Designing a minibinder for glycerol-3-phosphate cytidylyltransferase

The target is glycerol-3-phosphate cytidylyltransferase from Lachnospiraceae: MGVGDYSVYEPERDYPRRRRLKLPSQGNGFKKYHIGYTAGVFDLFHIGHLNLLRRSKEMCDYLIVGVVTDEQTLWMKGKKPYIPFEERMEIVRSCRYVDEVVEVPAQYPDIQDAYGIYHFDCQFSGNDHAEDPHWLAQQRYLRERGSELYFFPYTQGTSSTMLQEALKRESGNKGAEQ

The starting binder has this sequence: QNDDDDDDDDRREEIIQRIYQLKYKLYTTFRQIIREIRRGGDEELLRLLIQYFIKLFQELIQAIIELLQ

Predicted starting complex, target first:
């Protein structure tokens, strides 16, 4: 049966593994994980995003980064990102810690779906949801298959929320006299 | 000049975004519940997922009520 829903779900047929391979850095390859994966919207790219990618790459030989589309973000959050998907992809692709950037497909939106496509050794997350039943279930799913879900602690600094609030204040000031 | 209309639009938009986020969490939690049932899984985890789903559903109902006010 397909992973992650009631319908027939065949991620390797529908979304081939390693759709594009960049020649990986082939040093001695002694990092804890071979293939790492992380996903996010990466809107208004900031130091928190950069720290997530850097810490992830420090723990894996090859880092795949999934970028959520504009339409999927609207479906998930009720609001499109400020920066269009193609630009967010390019910004993330230019980060020196990233080996491959992929689209997170709308029909395969969660960790188990991504694992079915990429068979990564670890997914990295910046969220502290270790006791949330949803994340516990995902972690067990990965561990049963020789993979892992790893959470980094939050880092202090600029965030998308802080930037959005700053933009709101600027717009409010200029638009107060409509 | 009517600042009350702008405040109501912002409030409604915030509630709508909250409803979308709850819908998404309900969807992913429901998928996980079904996966656990199919695998004959951990009874304790299944119970926690169901409790979480119910909590999210109650929050969704409350958000819809707030939107209609």
């Amino acid at each position: 049966m397909g992973v992650g829903d009631y319908s027939v779900y065949e991620p390797e047929r529908d979304y081939p593994r390693r759709r594009r391979l960049k020649l990986p850095s082939q040093g001695n390859g002694f990092k804890k994980y071979h293939i790492g994966y992380t996903a996010g919207v990466f809107d208004l790219f900031h130091i928190g995003h950069l720290n997530l990618l850097r810490r992830s790459k420090e723990m894996c030989d090859y880092l795949i980064v999934g970028v959520v589309t504009d339409e999927q973000t609207l479906w998930m959050k009720g609001k499109k990102p400020y920066i269009p998907f193609e630009e967010r992809m390019e910004i993330v692709r230019s980060c020196r810690y990233v080996d491959e950037v992929v689209e997170v497909p709308a029909q395969y939106p969660d960790i188990q779906d991504a694992y079915g496509i990429y068979h990564f050794d670890c997914q990295f997350s910046g969220n502290d949801h270790a006791e949330d039943p949803h994340w516990l279930a995902q972690q067990r799913y990965l561990r049963e298959r020789g993979s892992e879900l790893y959470f980094f602690p939050y880092t202090q600094g600029t965030s998308s929320t802080m930037l959005q609030e700053a933009l709101k204040r600027e717009s409010g000031n200029k638009g107060a006299e409509q | 000049q009517n600042d009350d209309d702008d405040d109501d639009d912002d409030r409604r938009e915030e509630i709508i975004q909250r409803i979308y986020q709850l819908k998404y969490k309900l969807y992913t939690t429901f998928r996980q519940i079904i996966r656990e049932i199919r695998r004959g899984g951990d009874e304790e985890l299944l119970r926690l997922l169901i409790q979480y789903f119910i909590k999210l559903f109650q929050e969704l109902i409350q958000a819809i009520i707030e939107l209609l006010q």

Every structure and binding outcome here is computed, and none has been measured.

In the binder's first helix, Gln17 rests against the target's Lys79, and Tyr24 against its Trp75 and Met76. Does the pair Q17W and Y24F strengthen or weaken the complex? The prediction is that it weakens it. Phe24 keeps both contacts and adds the target's Pro109, but Trp17 finds no lasting partner. That points to Trp17, although the substitutions are not tested separately.

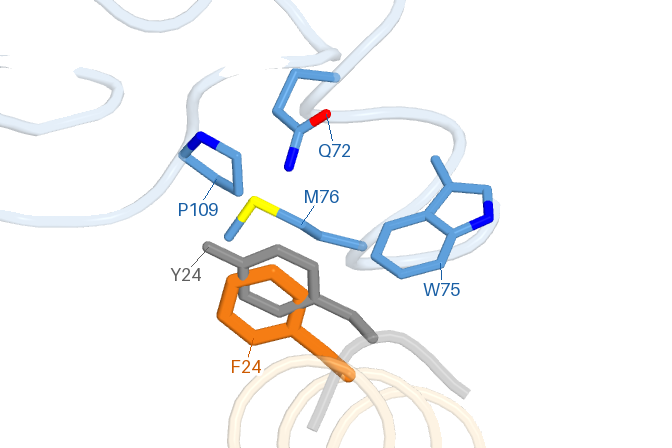
Y24F beside the target's Trp75, Met76 and Pro109, with the old side chain gray, the new one orange and target residues blue. In every panel, a dashed line is a polar contact in that particular model; the text follows the consensus of the predictions, so the two can differ.

Further along that helix, Arg35 forms a salt bridge with the target's Asp110 and a hydrogen bond with its Gln112. Will R35Y, together with Y24G, let the binder engage the target more strongly? No, less strongly, by prediction. Tyr35 meets the target's Tyr9, Tyr141 and Arg145, but Gly24 hardly reaches Trp75 and Met76. Removing the ring that covers them is a plausible cause.

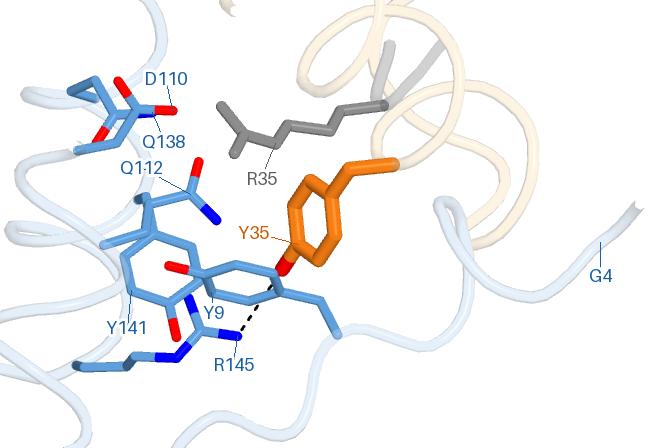
R35Y with the target's Tyr9, Asp110, Gln112, Tyr141 and Arg145.

Does binding get worse or better when Y24H alone replaces the tyrosine lying on the target's Trp75 and Met76? Worse, most likely. His24 holds on to Met76 but loses Trp75, suggesting that a smaller, more polar ring suits this hydrophobic patch poorly.

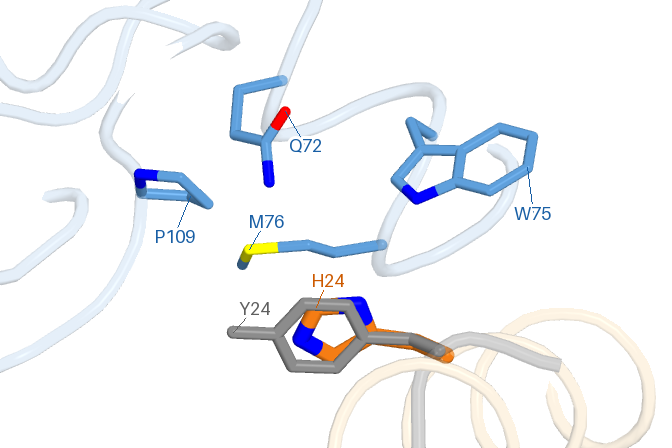
Y24H near the target's Trp75 and Met76.

On the binder's second helix, Leu49 sits against the target's Pro133. Does L49R strengthen or weaken the complex? It is predicted to weaken it greatly, and the binder can no longer be placed with confidence. There are no reliable new contacts to read, but a long, charged side chain is probably hard to accommodate where leucine meets a nonpolar proline ring.

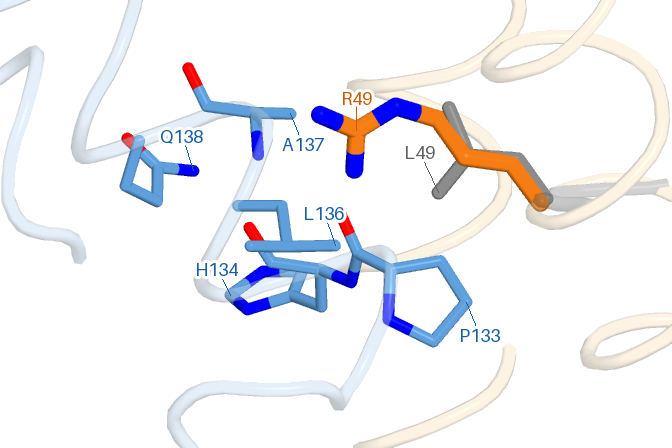
L49R laid onto the earlier design's pose, near the target's Pro133, His134 and Ala137.

The next candidate changes that same leucine with L49I and adds R38Y, at a first-helix position with no stable target contact. Will the binder engage more strongly? No, the model has it binding less strongly. Tyr38 finds no partner either, and Ile49 only grazes the target's Pro133 and Ala137. Elsewhere, the binder's Glu13 gains a salt bridge while its Arg35 loses a hydrogen bond. Isoleucine's shape may fit less well, but either substitution could be responsible.

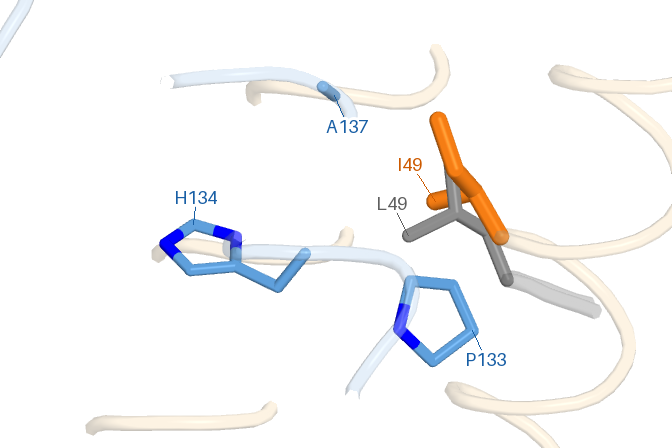
L49I beside the target's Pro133 and Ala137.

What about R35Y by itself, replacing the arginine that bonds to the target's Asp110 and Gln112: is binding worse or better? Better, most likely, and this becomes the working design. Tyr35 lies against the target's Tyr141 and hydrogen-bonds to its Arg145, while the binder's Arg31 and Gln32 pick up contacts with the target's Tyr9 and His134, respectively. Aromatic packing plus a hydroxyl bond seems to outweigh the lost salt bridge. This also implicates Y24G in the earlier pairing.

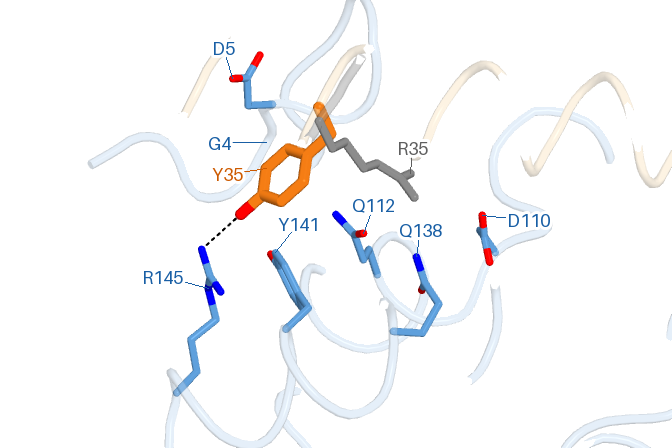
R35Y with the target's Asp110, Gln112, Tyr141 and Arg145.

One helical turn on, the binder's Arg39 makes a salt bridge with the target's Glu144. Does R39E strengthen or weaken the complex? In the prediction it does neither. Glu39 has no lasting contact, and the binder's Arg31 loses its bond to the target's Tyr9. The bridge may be worth little, as is common for those exposed to water. The working design keeps Arg39.

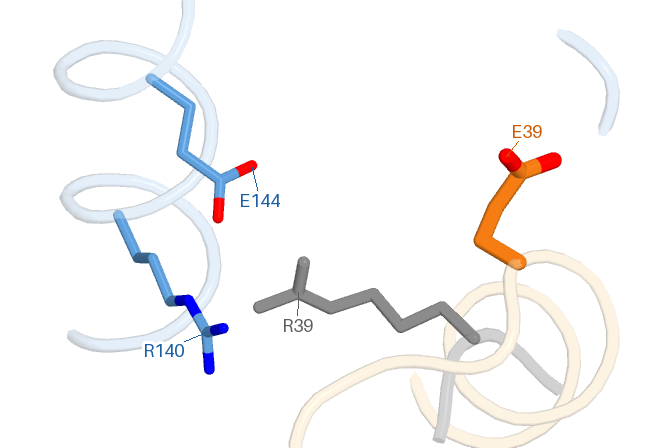
R39E near the target's Arg140 and Glu144.

The binder's Lys23 leans on the target's Trp75 and hydrogen-bonds to its backbone, while Tyr24 covers Trp75 and Met76. Will K23T with Y24F let the binder engage more strongly? Yes, it is expected to, and both substitutions join the working design. Thr23 hydrogen-bonds to Trp75, and Phe24 adds the target's Pro109. The binder's Tyr20 moves off the target's Lys77 onto Leu74 and Trp75, Gln17 shifts from Lys79 to Gly78, and Tyr52 loses a hydrogen bond to Asp132. Closer packing around the tryptophan may explain the gain, though neither substitution can be credited alone.

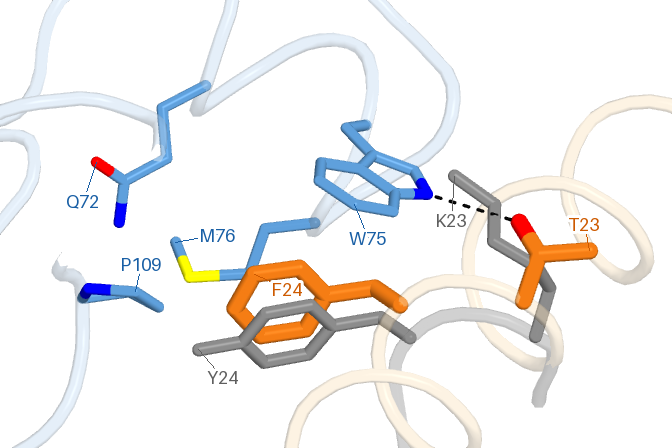
K23T and Y24F beside the target's Trp75, Met76 and Pro109.

Arg31, in the binder's first helix, forms salt bridges with both Asp110 and Asp113 of the target. Does binding get worse or better with R31E? Much worse, most likely. Glu31 makes no stable contact, the binder shifts, and its Tyr20 leaves the target's Leu74 and Trp75. A negative charge facing two aspartates presumably turns attraction into repulsion.

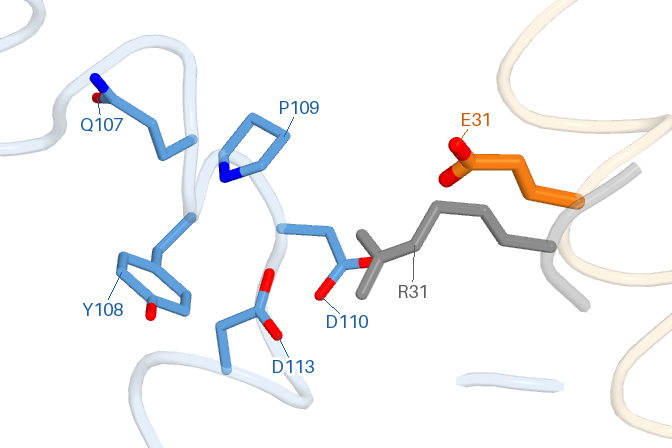
R31E near the target's Asp110 and Asp113.

Next door, the binder's Gln32 hydrogen-bonds to the target's Gln112 and Gln138 and touches His134 and Ala137. Does Q32D strengthen or weaken the complex? Neither, as modelled, so Gln32 stays. Asp32 bonds to His134 and Gln138, but sits near the target's like-charged Asp110, and the binder's Arg31 loses its bridge to that residue. Gains and losses may roughly cancel.

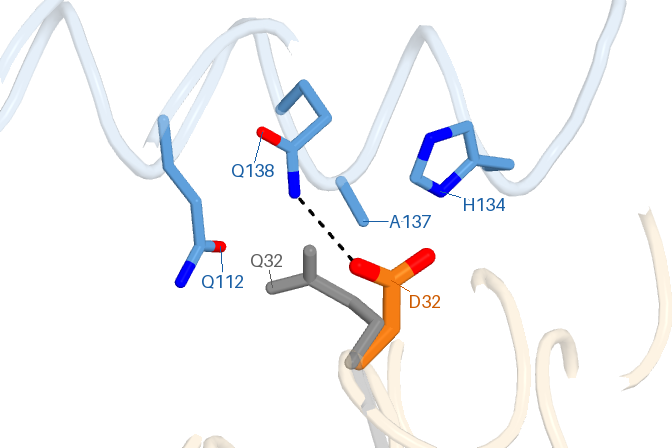
Q32D, with the old binder laid onto the new pose, near the target's Gln112, His134, Ala137 and Gln138.

In the loop between the binder's helices, Asp42 rests on the target's Arg140 and forms a salt bridge with it. Will D42E let the binder engage more strongly? No, predicted binding is about as strong, and Asp42 is kept. The longer Glu42 only brushes Arg140, but the binder's Arg39 is also no longer close to that positive charge. Either the bridge matters little or the two effects offset each other.

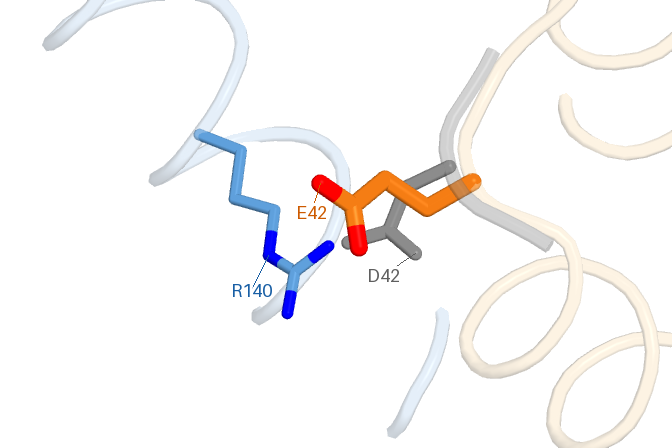
D42E beside the target's Arg140.

Returning to the arginine that bridges the target's Asp110 and Asp113, is binding worse or better with R31T? Worse, most likely. Thr31 just skims the target's Pro109, and the binder's Thr28 and Gln32 lose contacts too. Since even a neutral replacement costs something, the arginine's charge and reach seem valuable in themselves.

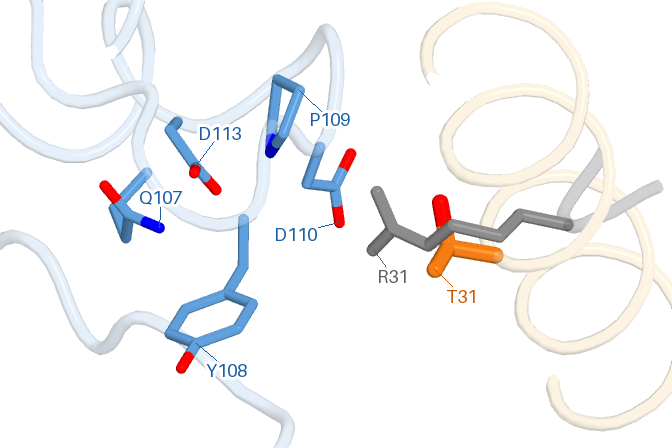
R31T near the target's Pro109, Asp110 and Asp113.

In the working design, Gln17 touches the target's Gly78, and Phe24 covers its Trp75, Met76 and Pro109. Does Q17K with F24N strengthen or weaken the complex? It weakens it sharply in the prediction, leaving no trustworthy placement of the binder. Losing the hydrophobic ring would fit the glycine and histidine results at position 24, but Lys17 may contribute as well.

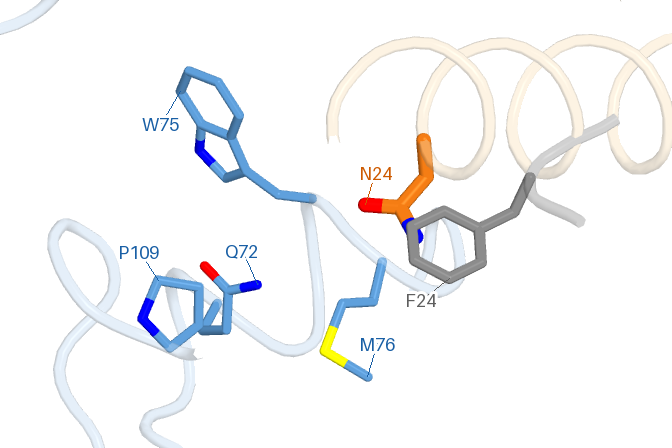
F24N near the target's Trp75, Met76 and Pro109.

Will Q32S, shortening the glutamine that bonds to the target's Gln112 and Gln138, let the binder engage more strongly? No, about as strongly, by computation, and the working design is unchanged. Ser32 hydrogen-bonds to the target's His134, the binder's Thr28 gains a backbone bond to that histidine, and its Leu49 reaches the target's Ala137. This site appears to accept several polar arrangements.

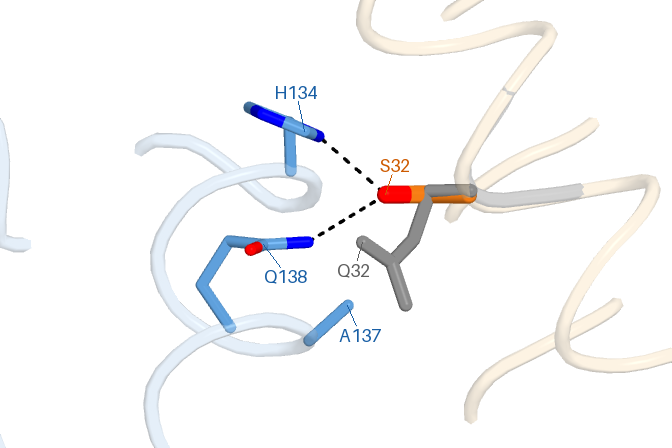
Q32S, with the old binder laid onto the new pose, near the target's His134, Ala137 and Gln138.

The binder's Thr23 hydrogen-bonds to the target's Trp75. Does binding get worse or better with T23W? Far worse, most likely. Trp23 does lie against Trp75, but the hydrogen bond is gone and the binder's Tyr20 loses the target's Leu74 and Trp75. The bulky ring probably disturbs more packing than it supplies.

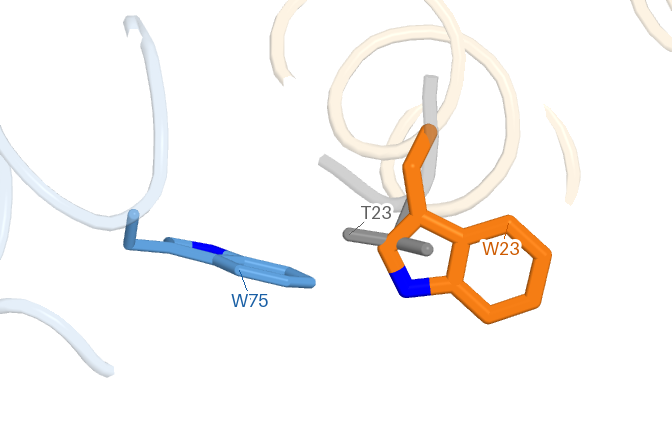
T23W beside the target's Trp75.

Does T23F, replacing the same hydrogen-bonding threonine, strengthen or weaken the complex? It is expected to weaken it greatly. Phe23 makes no lasting contact, Tyr20 again loses the target's Leu74 and Trp75, and the binder's Gln21 loses its bond to the backbone of the target's Lys77. Lysine and threonine both hydrogen-bond to Trp75, whereas neither ring does, so the missing bond may matter along with the bulk.

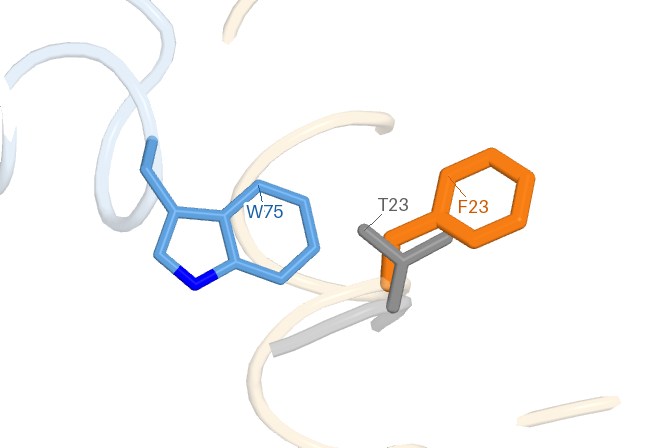
T23F beside the target's Trp75.

Midway along the binder's first helix, Thr28 rests against the target's Asp110 and His134. Will T28Q let the binder engage more strongly? Yes, more strongly, according to the prediction, and it enters the working design. Gln28 keeps the His134 contact and hydrogen-bonds to Asp110, while the binder's Phe24 gains the target's Gln72. The longer side chain seems to bring an amide within bonding distance of the aspartate.

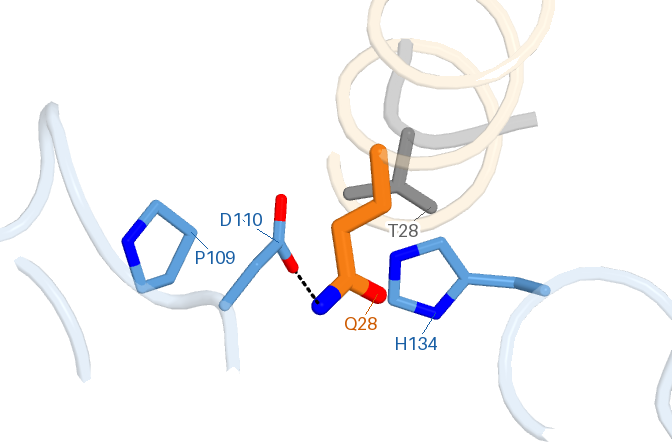
T28Q with the target's Pro109, Asp110 and His134.

The best design overall carries K23T, Y24F, T28Q and R35Y. It is predicted to bind far better than the starting binder, with a confidently modelled interface.

Its sequence is: QNDDDDDDDDRREEIIQRIYQLTFKLYQTFRQIIYEIRRGGDEELLRLLIQYFIKLFQELIQAIIELLQ

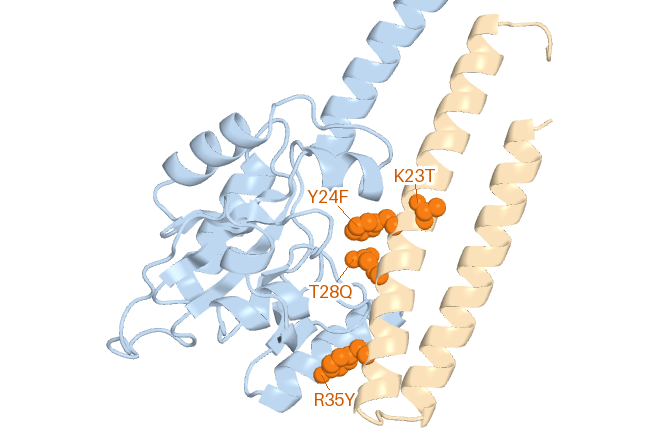
The final complex, with the target pale blue, the binder pale orange and the side chains that differ from the start as orange spheres.

The predictions favor a binder whose first helix does most of the work. Around the target's Trp75, Met76 and Pro109, they favor a hydrophobic aromatic ring at binder position 24 and a small hydrogen-bonding residue such as threonine at 23, with Tyr20 packed alongside. The target's acidic Asp110 and Asp113 are best met by arginine at 31, supported by glutamine at 28. Tyrosine at 35 suits the target's Tyr141 and Arg145, and leucine at 49 on the second helix suits its Pro133. Binder positions 32, 39 and 42 tolerate the polar or charged alternatives tried.

The predictions argue against bulky rings at 23, small or polar residues at 24, arginine at 49, and any loss of the positive charge at 31, especially its reversal.